# Substitutions in a minibinder against a Ferrimonas thioester dehydrase

Target, a thioester dehydrase from Ferrimonas: MFKNVEPDWLAESQQEDQWILTLKAPANLDYFRGHFTDTPVLPGVVQIHWAIRQAQLRFAAPQQVARLEVVKFQQLLRPEEQVQLVFGPLVNNKLSFSYQQGERRFSSGRIQFVEHSE

Starting minibinder: MKSREELLKLHKYAQKEDKKEFKEQYKEQIKEAKENGEKATLDFDVYVDEDGDVVMELSFPIEKINQ

This is the structural model for those sequences.
């Protein structure tokens, strides 16, 4: 069972239309167990889950994701790396995100949340 | 885990495991779309970029099905 499933959220800031979250992926995260032998790597799905959760907590994004657009997984995110999760603005229930460290890009994409009409 | 070739192989394996997990995570949305006469697909594209990094690109479109 997974018990250590949260990153260390270290800082946050807001610049114009971006929200920037600094986090560290501690080596004791359960997501590193068996993923993979001798080379722990944070799963891409976990990066997306953390982004969705933060969007819901901070921007009141809807609970359901309707689609994912142009999600790219590039460099492998390893234990103890300190990275930034950068959000663009939530517009029409669509949100861009990026996990990065300076010029290094780990993942990015756009999340389309379910649209509500009244 | 020492060679560049082994690291690229691990990278592709990690992306393949992500593909499985994304399919499971969104299987209910895919099922619901089918019941509503819509098409939902998880499209994955894997390639090597100009820096030699393996990239997995994912799209999860939902489209209305017209006859």
């Amino acid at each position: 069972m997974f018990k250590n499933v949260e990153p260390d959220w270290l800082a946050e800031s807001q610049q114009e239309d971006q929200w920037i979250l600094t986090l560290k992926a501690p080596a004791n995260l359960d997501y590193f167990r068996g993923h993979f032998t001798d080379t722990p790597v944070l799963p891409g799905v976990v990066q997306i889950h953390w982004a969705i959760r933060q969007a819901q907590l901070r921007f009141a994004a809807p609970q359901q994701v309707a689609r994912l657009e142009v999600v790219k997984f590039q460099q492998l995110l390893r234990p103890e790396e300190q990275v930034q999760l950068v959000f663009g603005p939530l517009v029409n229930n669509k949100l861009s995100f990026s996990y990065q460290q300076g010029e290094r890009r780990f993942s990015s994409g756009r999340i389309q949340f379910v649209e509500h009409s009244e | 885990m020492k060679s560049r070739e082994e690291l690229l192989k691990l990278h592709k394996y990690a992306q393949k495991e992500d593909k499985k997990e994304f399919k499971e995570q969104y299987k209910e949305q895919i099922k619901e779309a089918k019941e509503n006469g819509e098409k939902a697909t998880l499209d994955f594209d894997v390639y090597v970029d100009e820096d030699g990094d393996v990239v997995m690109e994912l799209s999860f479109p939902i489209e209305k099905i017209n006859q």

All structures and binding effects here are model predictions, and experiments might show otherwise.

## Mutant 1

The binder substitutions are glutamine 15 to aspartate, phenylalanine 22 to leucine, leucine 58 to proline and phenylalanine 60 to leucine. The model suggests lower affinity than for the starting design, which remains the incumbent. No reliable pose emerges. Binder Leu58 originally forms backbone hydrogen bonds with target Val70 and Val71; proline lacks an amide hydrogen and may disrupt this strand pairing.

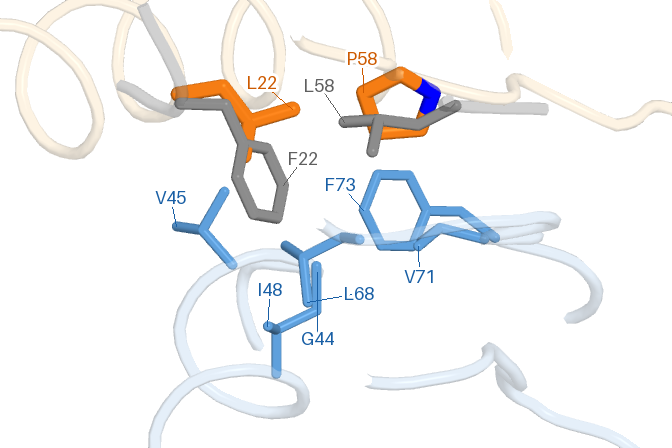
Phenylalanine 22 to leucine and leucine 58 to proline near target Val45, Leu68 and Val71, with old side chains gray, new ones orange and target residues blue. Each close-up shows one of several predicted models, with close polar atoms joined by dashes; the text follows the consensus of the predictions, so the two can differ.

## Mutant 2

With glutamine 15 to methionine and methionine 56 to aspartate, predicted binding is worse than the incumbent's. Binder Gln15 only grazes target Phe73, whereas Met56 rests against it and pairs with its backbone. The mutant cannot be placed confidently, but a charge beside that aromatic ring is plausibly unfavorable.

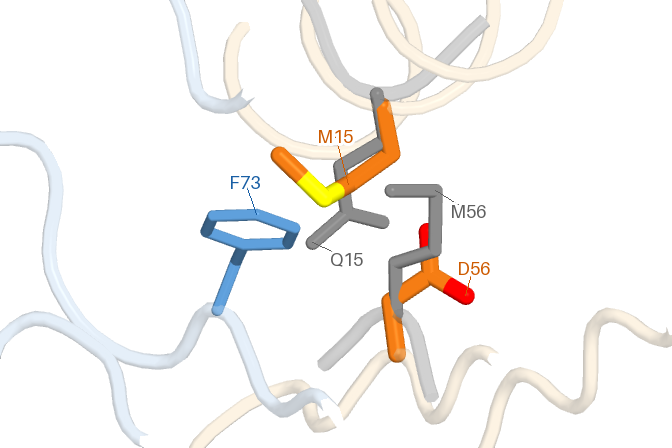
Methionine 56 to aspartate and glutamine 15 to methionine beside target Phe73.

## Mutant 3

On changing leucine 10 to asparagine, methionine 56 to phenylalanine and phenylalanine 60 to glutamate, modelled engagement wanes sharply. The pose is uncertain. Polar groups replace binder side chains that cover target Phe36 (Leu10) and Leu68 (Phe60), probably sacrificing hydrophobic burial.

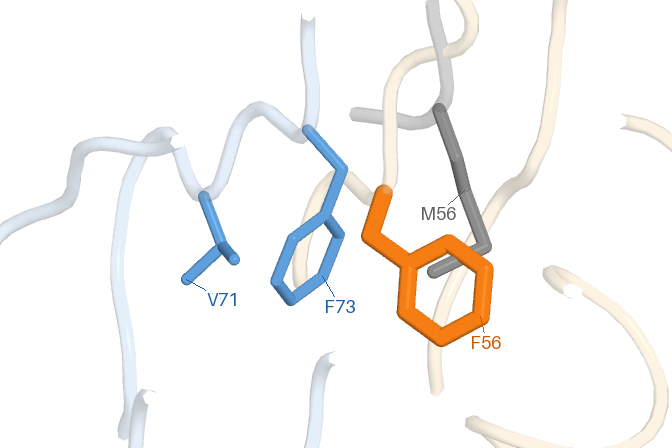
Methionine 56 to phenylalanine near target Val71 and Phe73.

## Mutant 4

For leucine 10 to isoleucine, aspartate 18 to leucine, glutamate 21 to phenylalanine and methionine 56 to valine, the computed verdict is detrimental. No dependable pose is found. Leucine cannot reproduce binder Asp18's hydrogen bond to the target Gly44 backbone, and valine may be too short to reach target Phe73.

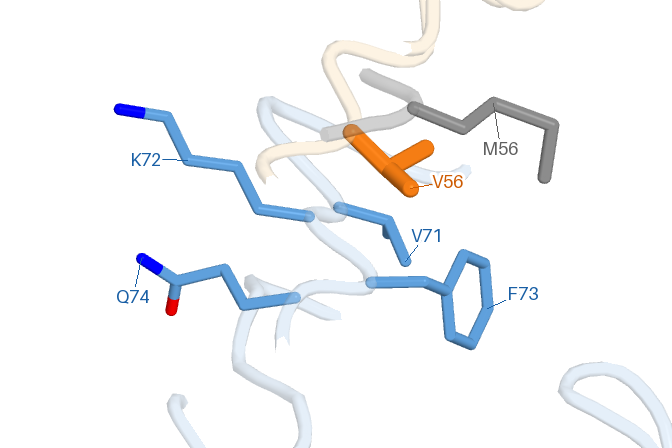
Methionine 56 to valine near target Val71 and Phe73, with the mutant overlaid on the earlier pose.

## Mutant 5

The model suggests that histidine 11 to tyrosine, tyrosine 13 to lysine, alanine 14 to leucine and glutamate 21 to leucine together raise affinity, making this mutant the incumbent. Binder Leu14 reaches beyond target Phe36 to His35 and Val41, and binder Leu21 adds target Pro43 to its Val45 contact. Tyr11 and Lys13 keep their predecessors' contacts. Fuller coverage of this largely nonpolar patch may explain the gain.

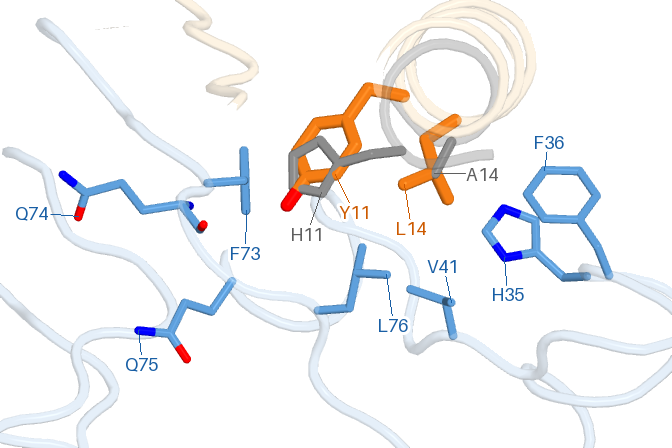
Histidine 11 to tyrosine and alanine 14 to leucine with target His35, Phe36, Val41 and Leu76.

## Mutant 6

Carrying leucine 10 to glutamine, phenylalanine 22 to tyrosine, leucine 58 to phenylalanine and phenylalanine 60 to leucine, this form is predicted to perform far worse than the incumbent. Its placement is unresolved. Binder positions 22, 58 and 60 all meet target Leu68 in the incumbent, so reshaping them together may spoil the fit.

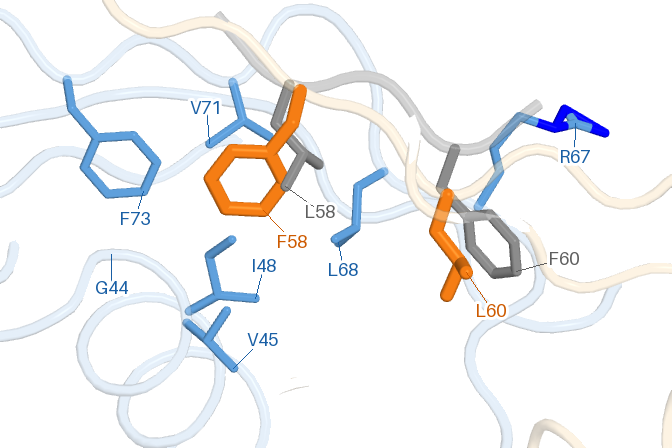
Leucine 58 to phenylalanine and phenylalanine 60 to leucine around target Leu68 and Val71.

## Mutant 7

With leucine 14 to phenylalanine, glutamate 17 to glutamine, glutamine 29 to histidine and leucine 58 to methionine, computed engagement weakens. Binder Phe14 keeps the same partners, while Gln17 hydrogen-bonds to target His35 but leaves Phe36. Binder Met58 turns toward target Val45, Ile48 and Phe73, giving up Leu68 and the backbone bond to Val71. Looser strand pairing may outweigh the new contacts.

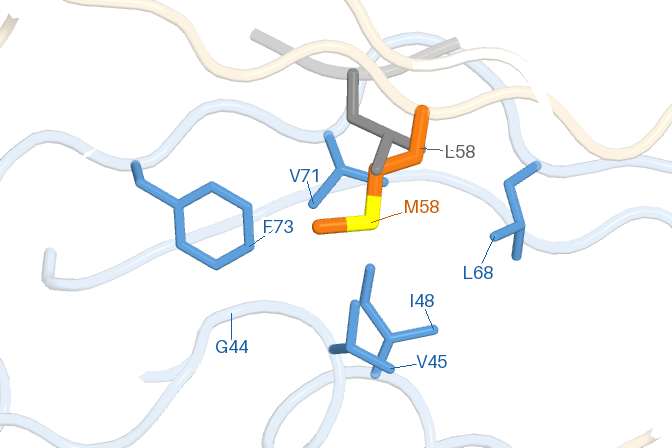
Leucine 58 to methionine among target Val45, Ile48, Leu68, Val71 and Phe73.

## Mutant 8

For glutamate 17 to valine and proline 61 to glutamate, the predicted verdict is strongly beneficial, and both are carried forward. Binder Val17 lies against target His35 and Phe36 as glutamate did, without bringing a charge to the rings. Binder Glu61 forms a salt bridge with target Arg67, which proline scarcely reaches. Either change could drive the gain.

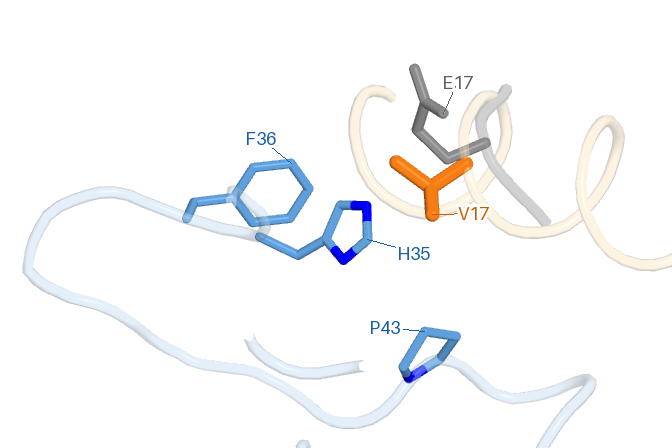
Glutamate 17 to valine beside target His35, Phe36 and Pro43.

## Mutant 9

The model suggests that leucine 14 to glutamine, aspartate 18 to serine, glutamine 29 to leucine and glutamate 32 to serine greatly lower affinity. Binder Gln14 gains a hydrogen bond to target Gly44 but leaves Val41. Hydrogen bonds disappear from binder position 18 to the target Gly44 and Val45 backbone, from 29 to Val65 and from 32 to Gln64. These polar anchors appear to matter collectively.

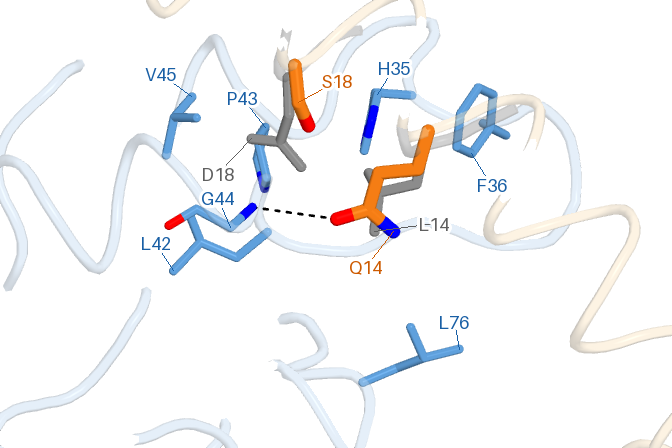
Leucine 14 to glutamine and aspartate 18 to serine near target Phe36, Gly44 and Val45.

## Mutant 10

The form with tyrosine 26 to phenylalanine and glutamate 61 to proline is predicted to underperform the incumbent. Binder Phe26 settles against target Ile52, Val65 and Leu68, where tyrosine makes little contact. However, the salt bridge to target Arg67 vanishes, as does binder Ile62's backbone bond to target Ala66. Proline seems poorly suited to this end of the strand.

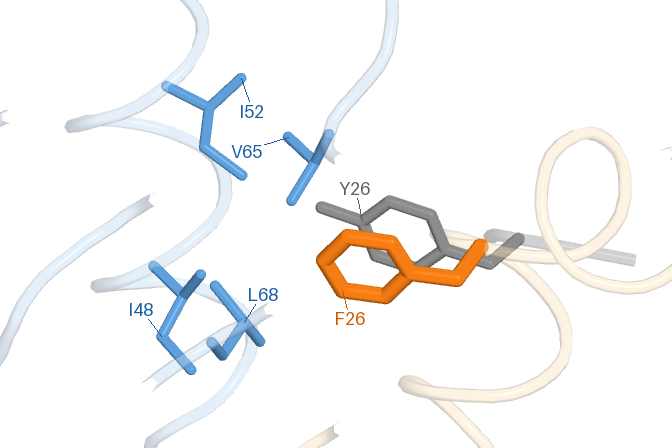
Tyrosine 26 to phenylalanine near target Ile52, Val65 and Leu68.

## Mutant 11

With lysine 2 to glutamate, phenylalanine 22 to leucine and serine 59 to aspartate, modelled engagement intensifies, giving a new incumbent. Binder Glu2 trades contact with target Thr39 for a salt bridge to Arg78. Binder Asp59 pairs with target Arg67 and hydrogen-bonds to the Val70 backbone. Binder Leu22 keeps target Val45 but loses Leu68, so charge complementarity is the likelier explanation.

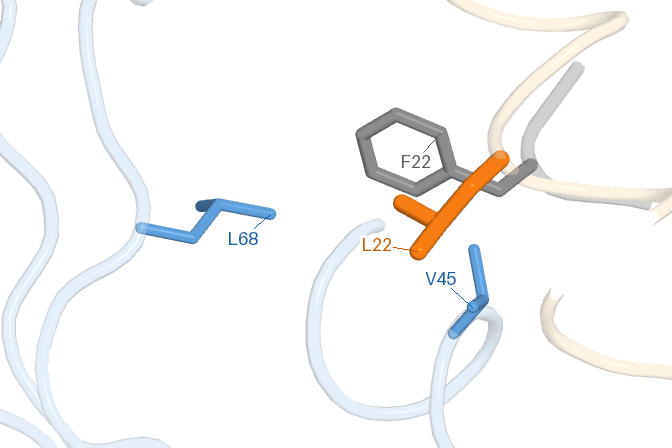
Phenylalanine 22 to leucine beside target Val45 and Leu68.

## Mutant 12

For leucine 10 to phenylalanine, tyrosine 26 to isoleucine, methionine 56 to glutamine and phenylalanine 60 to isoleucine, the computed verdict is strongly detrimental. The binder shifts: position 56 pairs with target Val71 instead of Phe73, and position 60 with Ala66 instead of Leu68. Binder Tyr11 also loses its hydrogen bonds. The original strand register may depend on Met56, Phe60 or both.

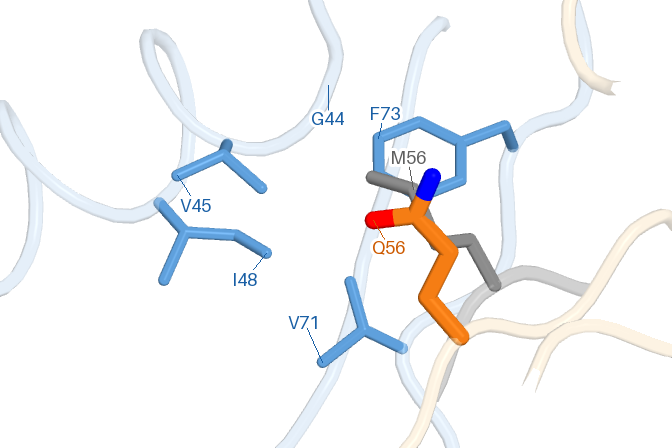
Methionine 56 to glutamine near target Val71 and Phe73, with the old binder overlaid on the new pose.

## Mutant 13

The model suggests that valine 54 to proline, glutamate 61 to glutamine and isoleucine 65 to phenylalanine leave affinity much lower. Binder position 54 remains peripheral, and Gln61 still touches target Arg67, though without a complementary charge. Binder Phe65 loses isoleucine's contacts with target Gln112 and Val114, and binder Ile62 stops packing against target Val65 and Ala66, suggesting a loosened terminal loop.

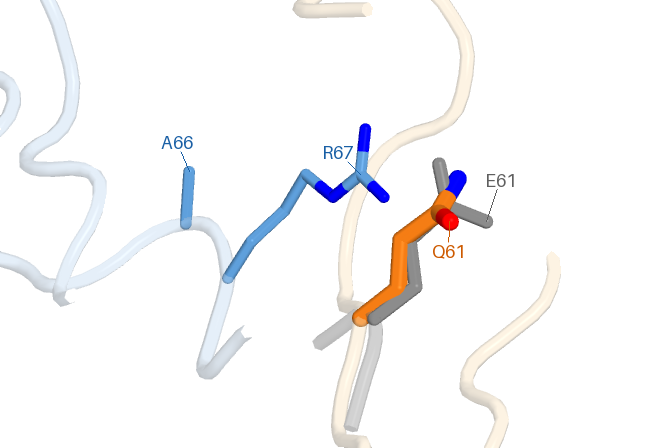
Glutamate 61 to glutamine beside target Ala66 and Arg67.

## Mutant 14

Bearing aspartate 18 to histidine and tyrosine 47 to glutamine, this form is expected to bind far worse than the incumbent. Binder Tyr47 has only marginal target contact to lose. Binder His18 reaches target Phe73 and keeps the hydrogen bond to Gly44, but not that to Val45. These two target residues begin a helix, whose exposed backbone amides probably suit a carboxylate better.

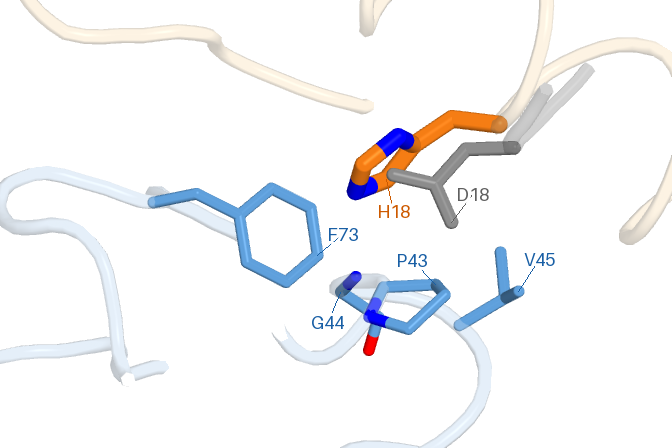
Aspartate 18 to histidine near target Gly44, Val45 and Phe73.

## Mutant 15

With tyrosine 11 to aspartate, leucine 14 to valine, valine 17 to isoleucine and leucine 21 to proline, predicted engagement falls steeply. The binder adopts another pose, in which positions 11, 17 and 21 lack stable contacts and Val14 merely brushes target His35 and Phe36. Proline and β-branched residues may destabilize the binder helix as well as removing its packing.

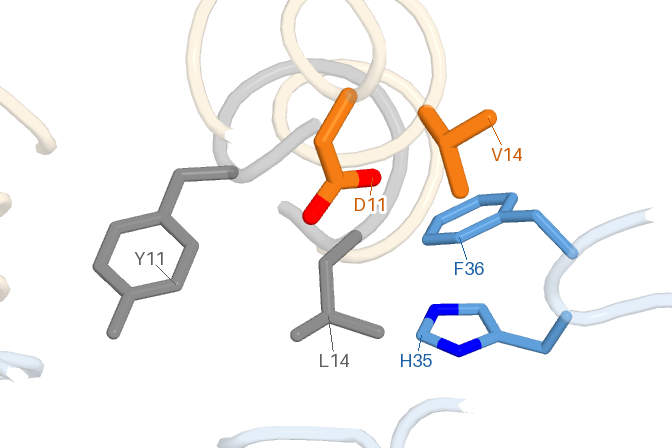
Leucine 14 to valine and tyrosine 11 to aspartate near target His35 and Phe36, with the old binder overlaid on the new pose.

## Mutant 16

For leucine 10 to phenylalanine, leucine 14 to isoleucine, leucine 21 to lysine and phenylalanine 60 to tryptophan, the modelled verdict is strongly detrimental. The larger aromatics find no new partners. Binder Ile14 and Lys21 both lose target Pro43, and binder Asp18 loses its hydrogen bond to target Val45, suggesting that the helix sits less snugly.

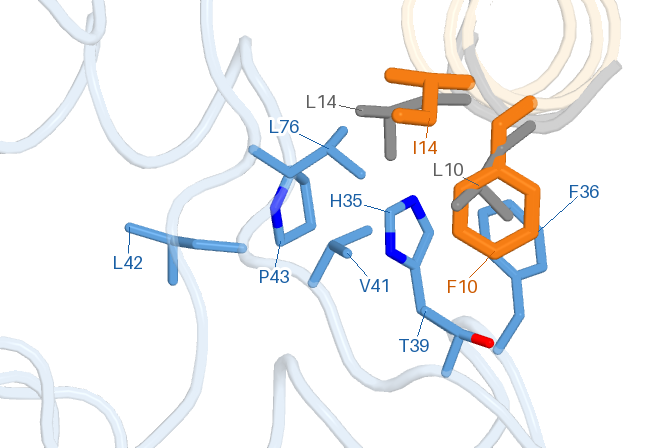
Leucine 14 to isoleucine and leucine 10 to phenylalanine near target Phe36, Val41 and Pro43.

## Final design and target preferences

The best design is mutant 11, which includes the substitutions of mutants 5 and 8. It has a confidently modelled interface and is predicted to bind far better than the starting design.

Final sequence: MESREELLKLYKKLQKVDKKLLKEQYKEQIKEAKENGEKATLDFDVYVDEDGDVVMELDFEIEKINQ

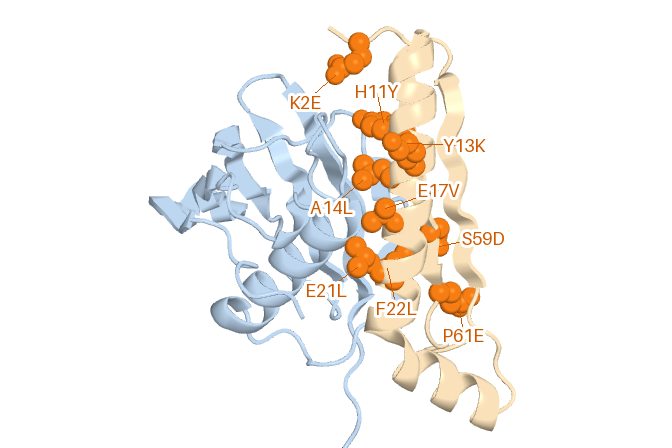
The final complex, with the target pale blue, the binder pale orange and side chains that differ from the start as orange spheres.

Because substitutions came in groups, single-position preferences are inferences. On the binder helix, the predictions favor aliphatic Leu10, Leu14, Val17 and Leu21 over the target patch formed by Phe36, Val41, Pro43 and Val45. They also favor Tyr11 against target Leu76, and Asp18 bonding to the target Gly44 and Val45 backbone.

On the binder strand, they favor hydrophobic Met56, Leu58 and Phe60, paired with target Phe73, Val71 and Leu68, followed by Ile62 and Ile65 in the loop. Acidic binder residues suit positions 59 and 61 near target Arg67, and position 2 near target Arg78.

The predictions disfavor proline in the binder's contacting helix or strand, polar replacements at positions 10, 14, 56 and 60, and added bulk that reaches no new surface.